# Substitutions in a minibinder against an OmpA-like domain

Our target is an OmpA-like domain-containing protein from unclassified Elusimicrobiota.

Target sequence: MDNNNKYSSVYDSPEPEGSGDDAHGSPLWMIIYTDMITNLMIFFMLCYCLTWLSKEEREIAAASFAKTFSGKDVKVEQIEQKQDEKQAEDKIKEQFTNVEINEEKIKITLPSPVLFDSGKAELKPQVKSILHEIAKVIKNMPNRIVVEGHTDNKPIKSKDFKSNWELSSARAFSVIRYFVDKEGLEAKRLIALGYGEYRPKTANDTPENCAVNRRIELSILRVK

Starting binder sequence: DKDEMVIDLSKDLYRLFKADDPSVKFEKIKLGDGRGEFKIGNWIFIIEKYKDGFKFEVEKLPQ

Folding the sequences together gives this model.
């Protein structure tokens, strides 16, 4: 009838220090303040972690969070486009060795002798397989494609072309014509640039450096 | 002269098309201020001076 109460009564001494006035030195505002500081600290930790991500990864993560929290398909099209670009990037890196990738574009560099005979702008027959593999990657995306023709600084010795500008331009167009006529790409996606010798990758001071400058650059422009 | 360079490039493109099909027609649609619009067969070219080179935008008309 009475045993457990006696033990509680022995330990039920006055609360001398723990009963401090809530109005004078109450820990209540400190509990709320501590909770605010904890939440702010977690928020800054999350922000700090986000600074370790690339710009693209931050945008993808933000879109995924917005979809999850809102229950809407907010910017789902942007997520799909970024995923398509990532798949294209991975396939291109797997198949090609001379690839430059940044936030603006995916660039494939092809030596001109791979695509063309000396002084000519007609595509070699065997190169069509290389261009076909590139076309397979870009066919299912809306991204714009830039084809740049470049030469070394050596004067052209062909009667077909008056200048390296004309040679580089004709070569860039031959690639575009292949993509439109044989692969069925939309012509409006494609831009040709003919730079001739005026955009060298390296100085034209050795035969090896001249060979580096004799190139076609094919760039897939990223969607912003 | 920018316009002369653009014309020269258009004629180079015409020569390439003519090598494939000698019956192909060349038409200058518009030219001025370093920018030209040309029709070669069923292709339309916009050629302009661009930085250190030339930029080509293309469209292919239905057959």
């Amino acid at each position: 009838m009475d045993n457990n109460n006696k033990y509680s009564s022995v330990y039920d001494s006055p609360e001398p220090e723990g009963s401090g006035d809530d109005a004078h030195g109450s820990p209540l505002w400190m509990i709320i303040y501590t909770d605010m500081i904890t939440n702010l600290m977690i928020f800054f930790m999350l922000c700090y972690c986000l600074t370790w991500l690339s710009k693209e990864e931050r945008e993808i993560a933000a879109a995924s969070f917005a979809k999850t929290f809102s229950g809407k398909d907010v910017k789902v099209e942007q997520i799909e486009q970024k995923q398509d670009e990532k798949q294209a990037e991975d396939k291109i890196k797997e198949q090609f060795t001379n690839v430059e990738i940044n936030e603006e574009k995916i660039k494939i560099t092809l030596p001109s002798p791979v695509l063309f005979d000396s002084g000519k702008a007609e595509l070699k027959p065997q190169v069509k397989s290389i261009l076909h593999e590139i076309a397979k990657v870009i066919k299912n995306m809306p991204n714009r494609i830039v084809v740049e023709g470049h030469t070394d600084n050596k004067p052209i010795k062909s009667k077909d072309f008056k200048s390296n500008w004309e040679l580089s331009s004709a070569r860039a167009f031959s690639v575009i014509r292949y993509f439109v006529d044989k692969e069925g790409l939309e012509a409006k996606r494609l831009i040709a640039l003919g730079y001739g010798e005026y955009r060298p990758k390296t100085a034209n001071d050795t035969p090896e450096n001249c060979a580096v400058n004799r190139r076609i650059e094919l760039s897939i422009l990223r969607v912003k | 002269d920018k316009d002369e360079m653009v014309i020269d490039l258009s004629k180079d493109l015409y020569r390439l098309f003519k090598a494939d099909d000698p019956s192909v027609k060349f038409e200058k649609i518009k030219l001025g201020d370093g920018r030209g619009e040309f029709k070669i067969g069923n292709w339309i070219f916009i050629i302009e001076k661009y930085k250190d080179g030339f930029k080509f935008e293309v469209e292919k008309l239905p057959q």

All the structures and outcomes here are computed predictions, and none has been measured.

## The binder's helix and the loop before strand 4

We begin with R15H in the binder's helix, where the arginine hydrogen-bonds to the backbone of target D160. The substitution is predicted to be harmless, and the start remains the running best. Histidine finds no lasting partner on the target, which suggests that this hydrogen bond contributes little.

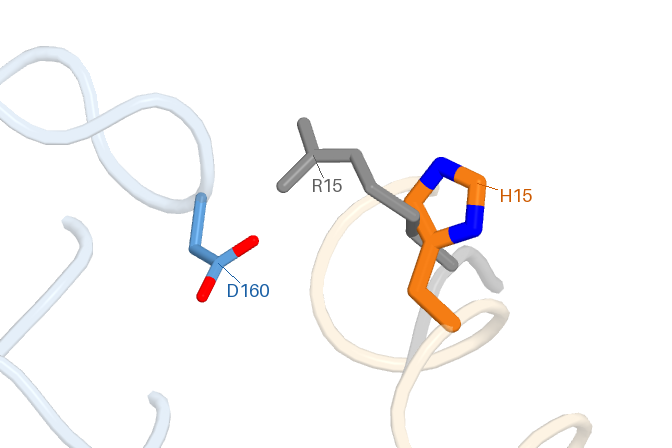
R15H beside target D160, with the old side chain in gray, the new one in orange and the target in blue. Dashes in these pictures mark polar contacts in a single prediction; some don't hold up in repeat predictions, and the text doesn't count them.

Next comes G53H, at a loop glycine that only grazes target W165, G194 and Y195. This design is expected to be a stronger binder and becomes the running best. Histidine rests against target Y195, while binder L9, K49 and D52 gain contacts with target S169, W165 and Y198, respectively. Binder Y50 leaves target L193, and binder K51 no longer sits near the like charge of target R199. The gain may come from the added side chain, a resettled loop, or both.

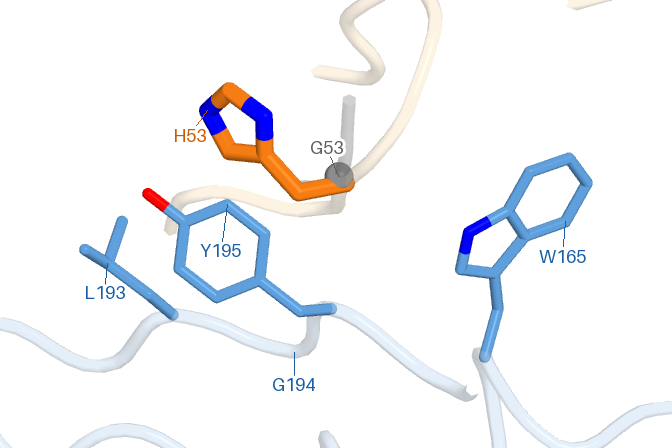
G53H with target W165, L193, G194 and Y195.

H53V then replaces that histidine on target Y195 with a small, branched side chain. Predicted binding is about the same, so we keep H53. Valine touches both L193 and Y195 on the target, so a ring seems unnecessary for covering this surface.

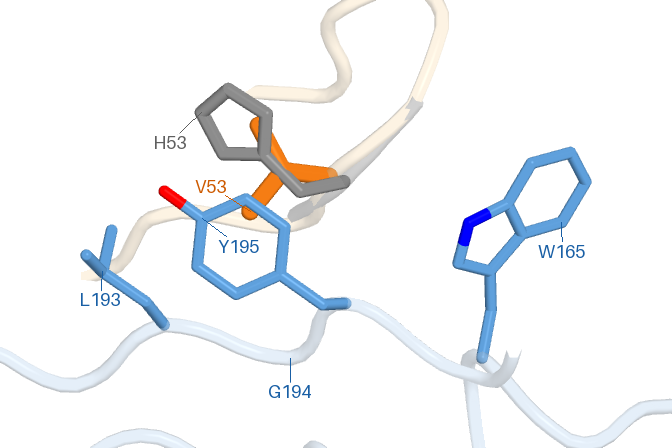
H53V with target W165, L193, G194 and Y195.

## Strand 4 and the aromatic contacts

On the binder's strand 4, K60H replaces a lysine that lies against target V180 and forms a salt bridge with target D181. It is predicted to impair binding, and K60 stays. Histidine preserves the V180 contact but loses the bridge, probably because it is shorter and mostly uncharged.

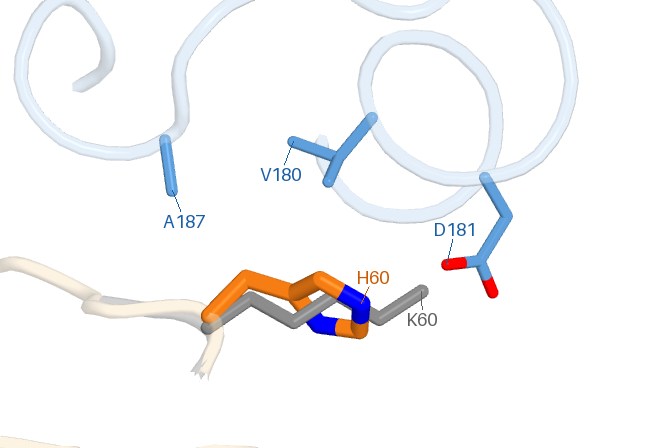
K60H near target V180, D181 and A187.

On the same strand, consider F54H. The phenylalanine leans on target W165, and its backbone hydrogen-bonds to that of target G194. This design is expected to be a much weaker binder and is set aside. Histidine keeps both contacts and even adds a hydrogen bond to target S169, although binder D52 loses touch with target Y198. One new bond may not repay the cost of moving a polar ring out of water.

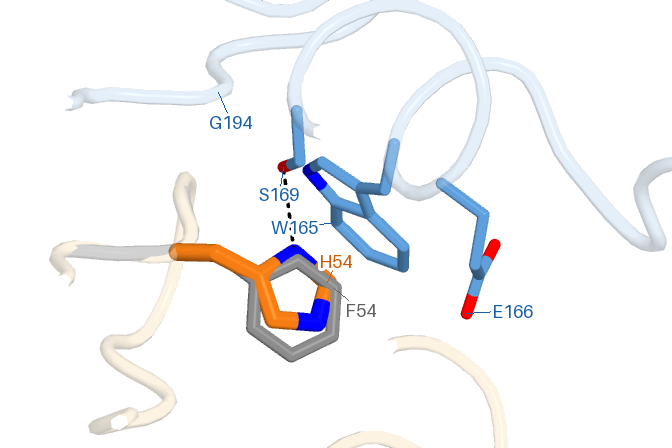
F54H among target W165, E166, S169 and G194.

Now we pair F54M, at that same site, with F17W, where the helix meets target F173 and R177. The design is far inferior by the score, and neither substitution is kept. Tryptophan retains both partners, but methionine holds only the backbone bond to target G194. Binder D52 loses its contacts with target W165 and Y198, and target R177 trades packing against binder W43 for binder D20. A looser hold on W165 is a plausible cause, though the bulkier tryptophan may share the blame.

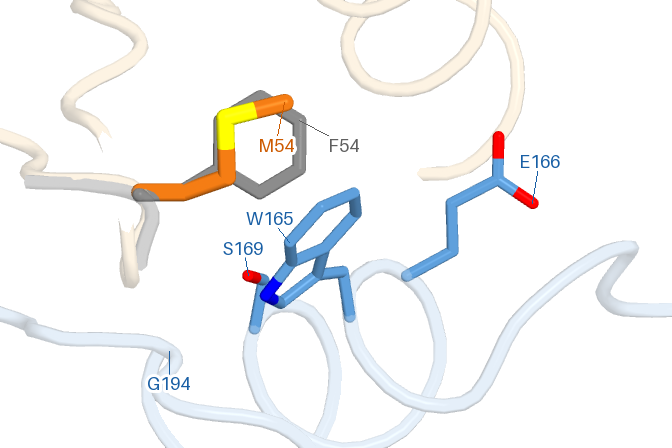
F54M among target W165, E166, S169 and G194.

## The helix facing target K162 and E166

D8K reverses a charge on the helix, where the aspartate forms a salt bridge with target K162 but lies near the negative target E166. The substitution is predicted to be harmful and is dropped. Lysine touches both residues and bridges to E166, while binder L9 loses its contact with E166. Perhaps the long, positive side chain repels K162 and disturbs the neighboring packing.

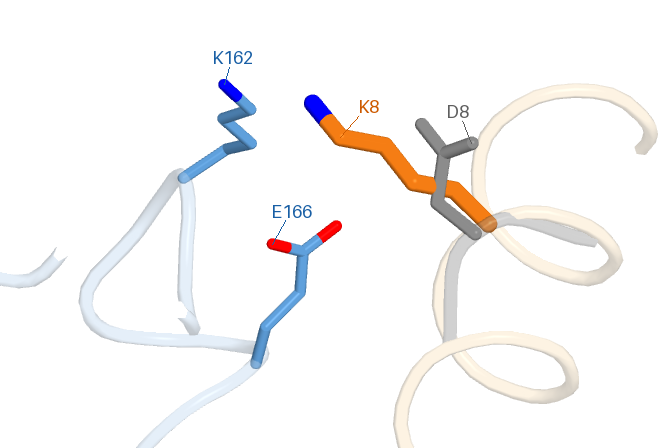
D8K beside target K162 and E166.

The next design combines D8S, at that position, with D12S, where another aspartate rests against target F161 and E166. The pair is predicted to improve binding and joins G53H in the running best. Both serines hydrogen-bond to target E166, and S12 also bonds to the backbone of target D160 while staying against F161. Small, neutral hydrogen-bond donors probably suit this acidic patch better than aspartates do, but we cannot credit either substitution alone.

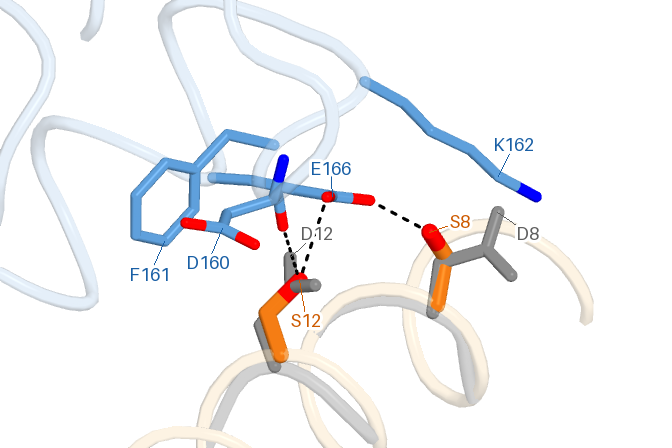
D8S and D12S with target D160, F161, K162 and E166.

## The interface rim and the surface around target W165

K51E reverses the charge of a loop lysine that just brushes target W165. It is predicted to be harmless, leaving the running best unchanged. Glutamate has equally little contact, so charge here probably matters little.

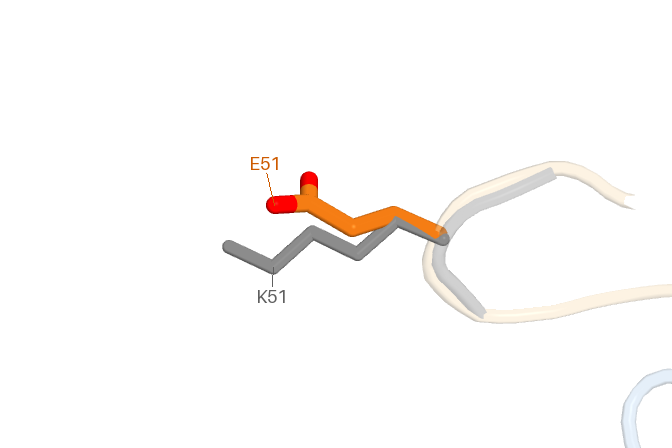
K51E, with no target residue close enough to draw.

What about H53V together with F54M, replacing the rings that lie on target Y195 and W165, respectively? This design is inferior by the score and is discarded. Valine again reaches target L193 and Y195. Methionine keeps the G194 backbone bond and this time touches W165, while binder L9 parts from target E166. Since H53V alone makes little difference in an earlier design, suspicion falls on methionine, a flexible stand-in for a flat ring.

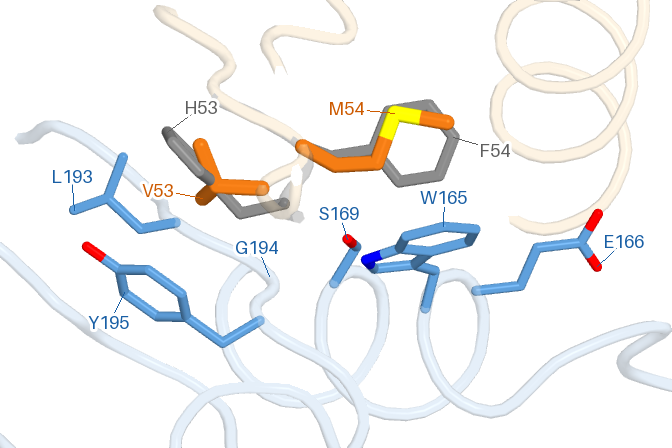
H53V and F54M with target W165, E166, S169, L193, G194 and Y195.

A19L and K51H change two residues at the rim, the helix alanine skimming target E122 and the loop lysine skimming target W165. The design is about level by the score, and neither substitution carries forward. Leucine now presses against E122, while histidine remains at the fringe of W165. A greasy side chain may gain little from meeting a charged one.

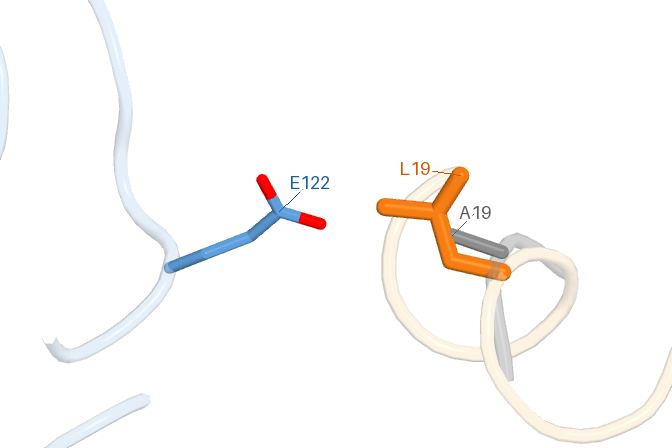
A19L beside target E122.

With F54S, a small polar side chain replaces the ring on target W165. The design is expected to be a weaker binder, so F54 stays. Serine still touches W165, keeps the G194 backbone bond, and hydrogen-bonds to target W165 and S169. Binder L9 exchanges target E166 for W165, and binder D52 loses its backbone bond to W165. Taken with histidine and methionine, this suggests that the site prefers a large, nonpolar ring to extra hydrogen bonds.

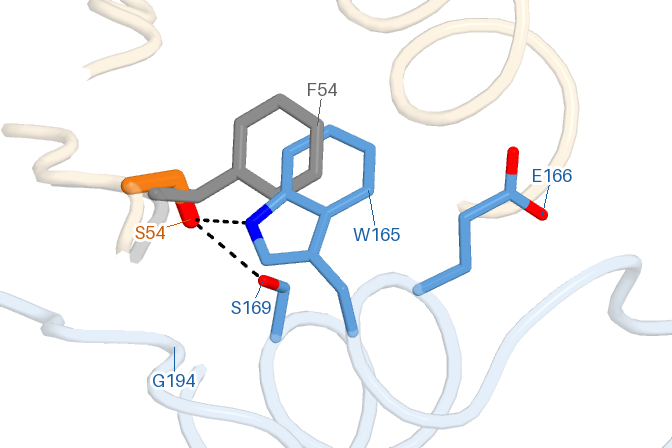
F54S among target W165, E166, S169 and G194.

N42D adds a negative charge at a binder loop position with no consistent target contact. Predicted binding hardly moves, and we keep N42. Aspartate finds no partner either, which probably explains the indifference.

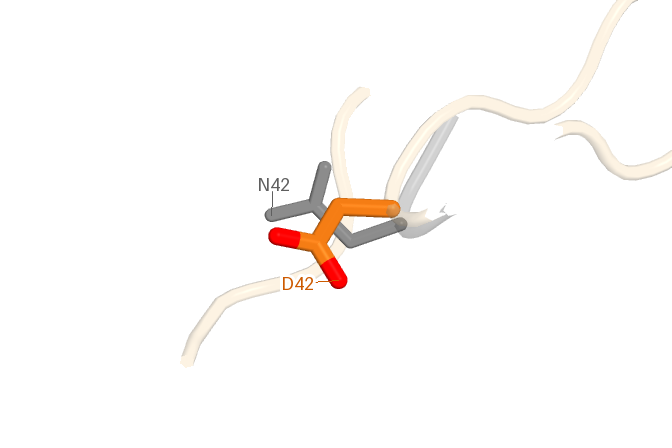
N42D, with no target residue near enough to show.

## The patch around target F173

Back on strand 4, F56L replaces a phenylalanine that nestles against target S169, F173 and A192 and shares a backbone hydrogen bond with A192. This design is superior by the score and becomes the running best. Leucine retains only the backbone bond, while binder L16 gains a contact with target E122 and loses one with target A170. These contacts do not explain the improvement.

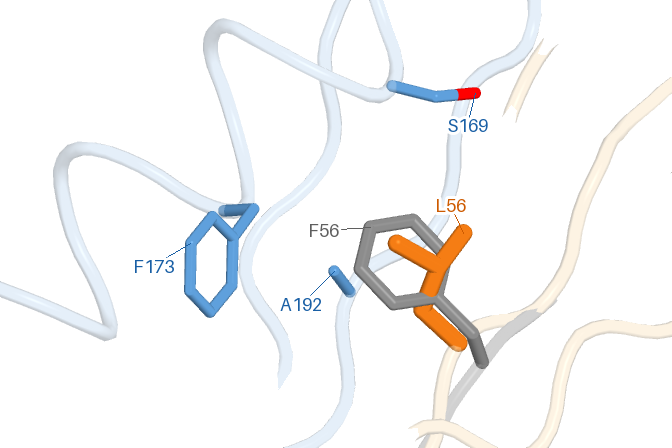
F56L with target S169, F173 and A192.

On the helix, L13A shortens a leucine lying against target A170 and F173. It is predicted to impair binding severely, and L13 stays. Alanine makes no lasting target contact, and binder S12 loses its hydrogen bond to target E166. Binder W43 and V58 pick up contacts with target D181 and A187, respectively, but these apparently cannot offset a gap in the hydrophobic center.

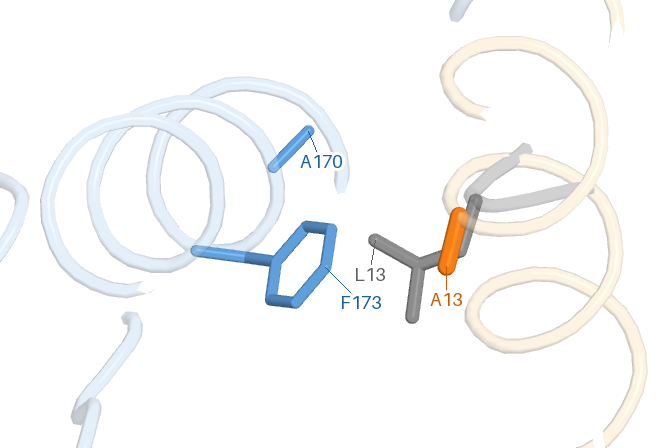
L13A beside target A170 and F173.

## The interface as a whole

The best design overall carries D8S, D12S, G53H and F56L, and it is expected to be a much stronger binder than the start.

Its sequence: DKDEMVISLSKSLYRLFKADDPSVKFEKIKLGDGRGEFKIGNWIFIIEKYKDHFKLEVEKLPQ

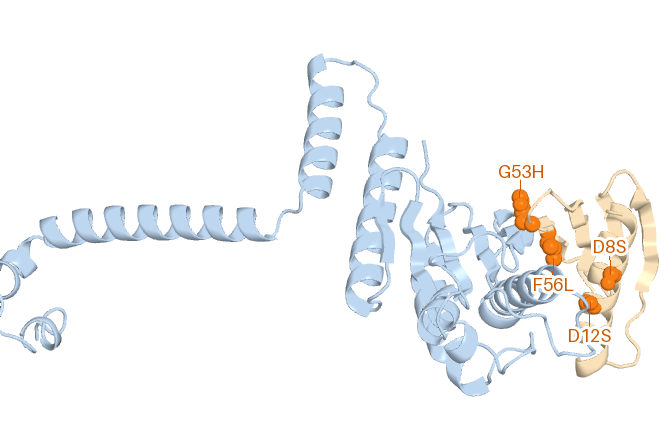
The final complex, with the target in pale blue, the binder in pale orange and the side chains that differ from the start as orange spheres.

So what does this target want? In the modelled complex, the binder's strand 4 pairs with the backbone of target A192 and G194, while binder L13, F17, W43, F45 and V58 gather around target F173. The predictions most clearly favor phenylalanine at binder position 54, against target W165, and a substantial hydrophobic side chain such as leucine at 13. Bigger is not always preferred, since leucine outranks phenylalanine at 56.

Around that center, the predictions favor histidine or valine over glycine at 53, serines together at 8 and 12 facing target E166, and a lysine at 60 that reaches target D181. They are indifferent to the substitutions tried at 15, 19, 42 and 51. They advise against lysine at 8, trimming L13 to alanine, giving up the salt bridge at 60, and trading the F54 ring for a polar or flexible side chain, even when the trade adds hydrogen bonds.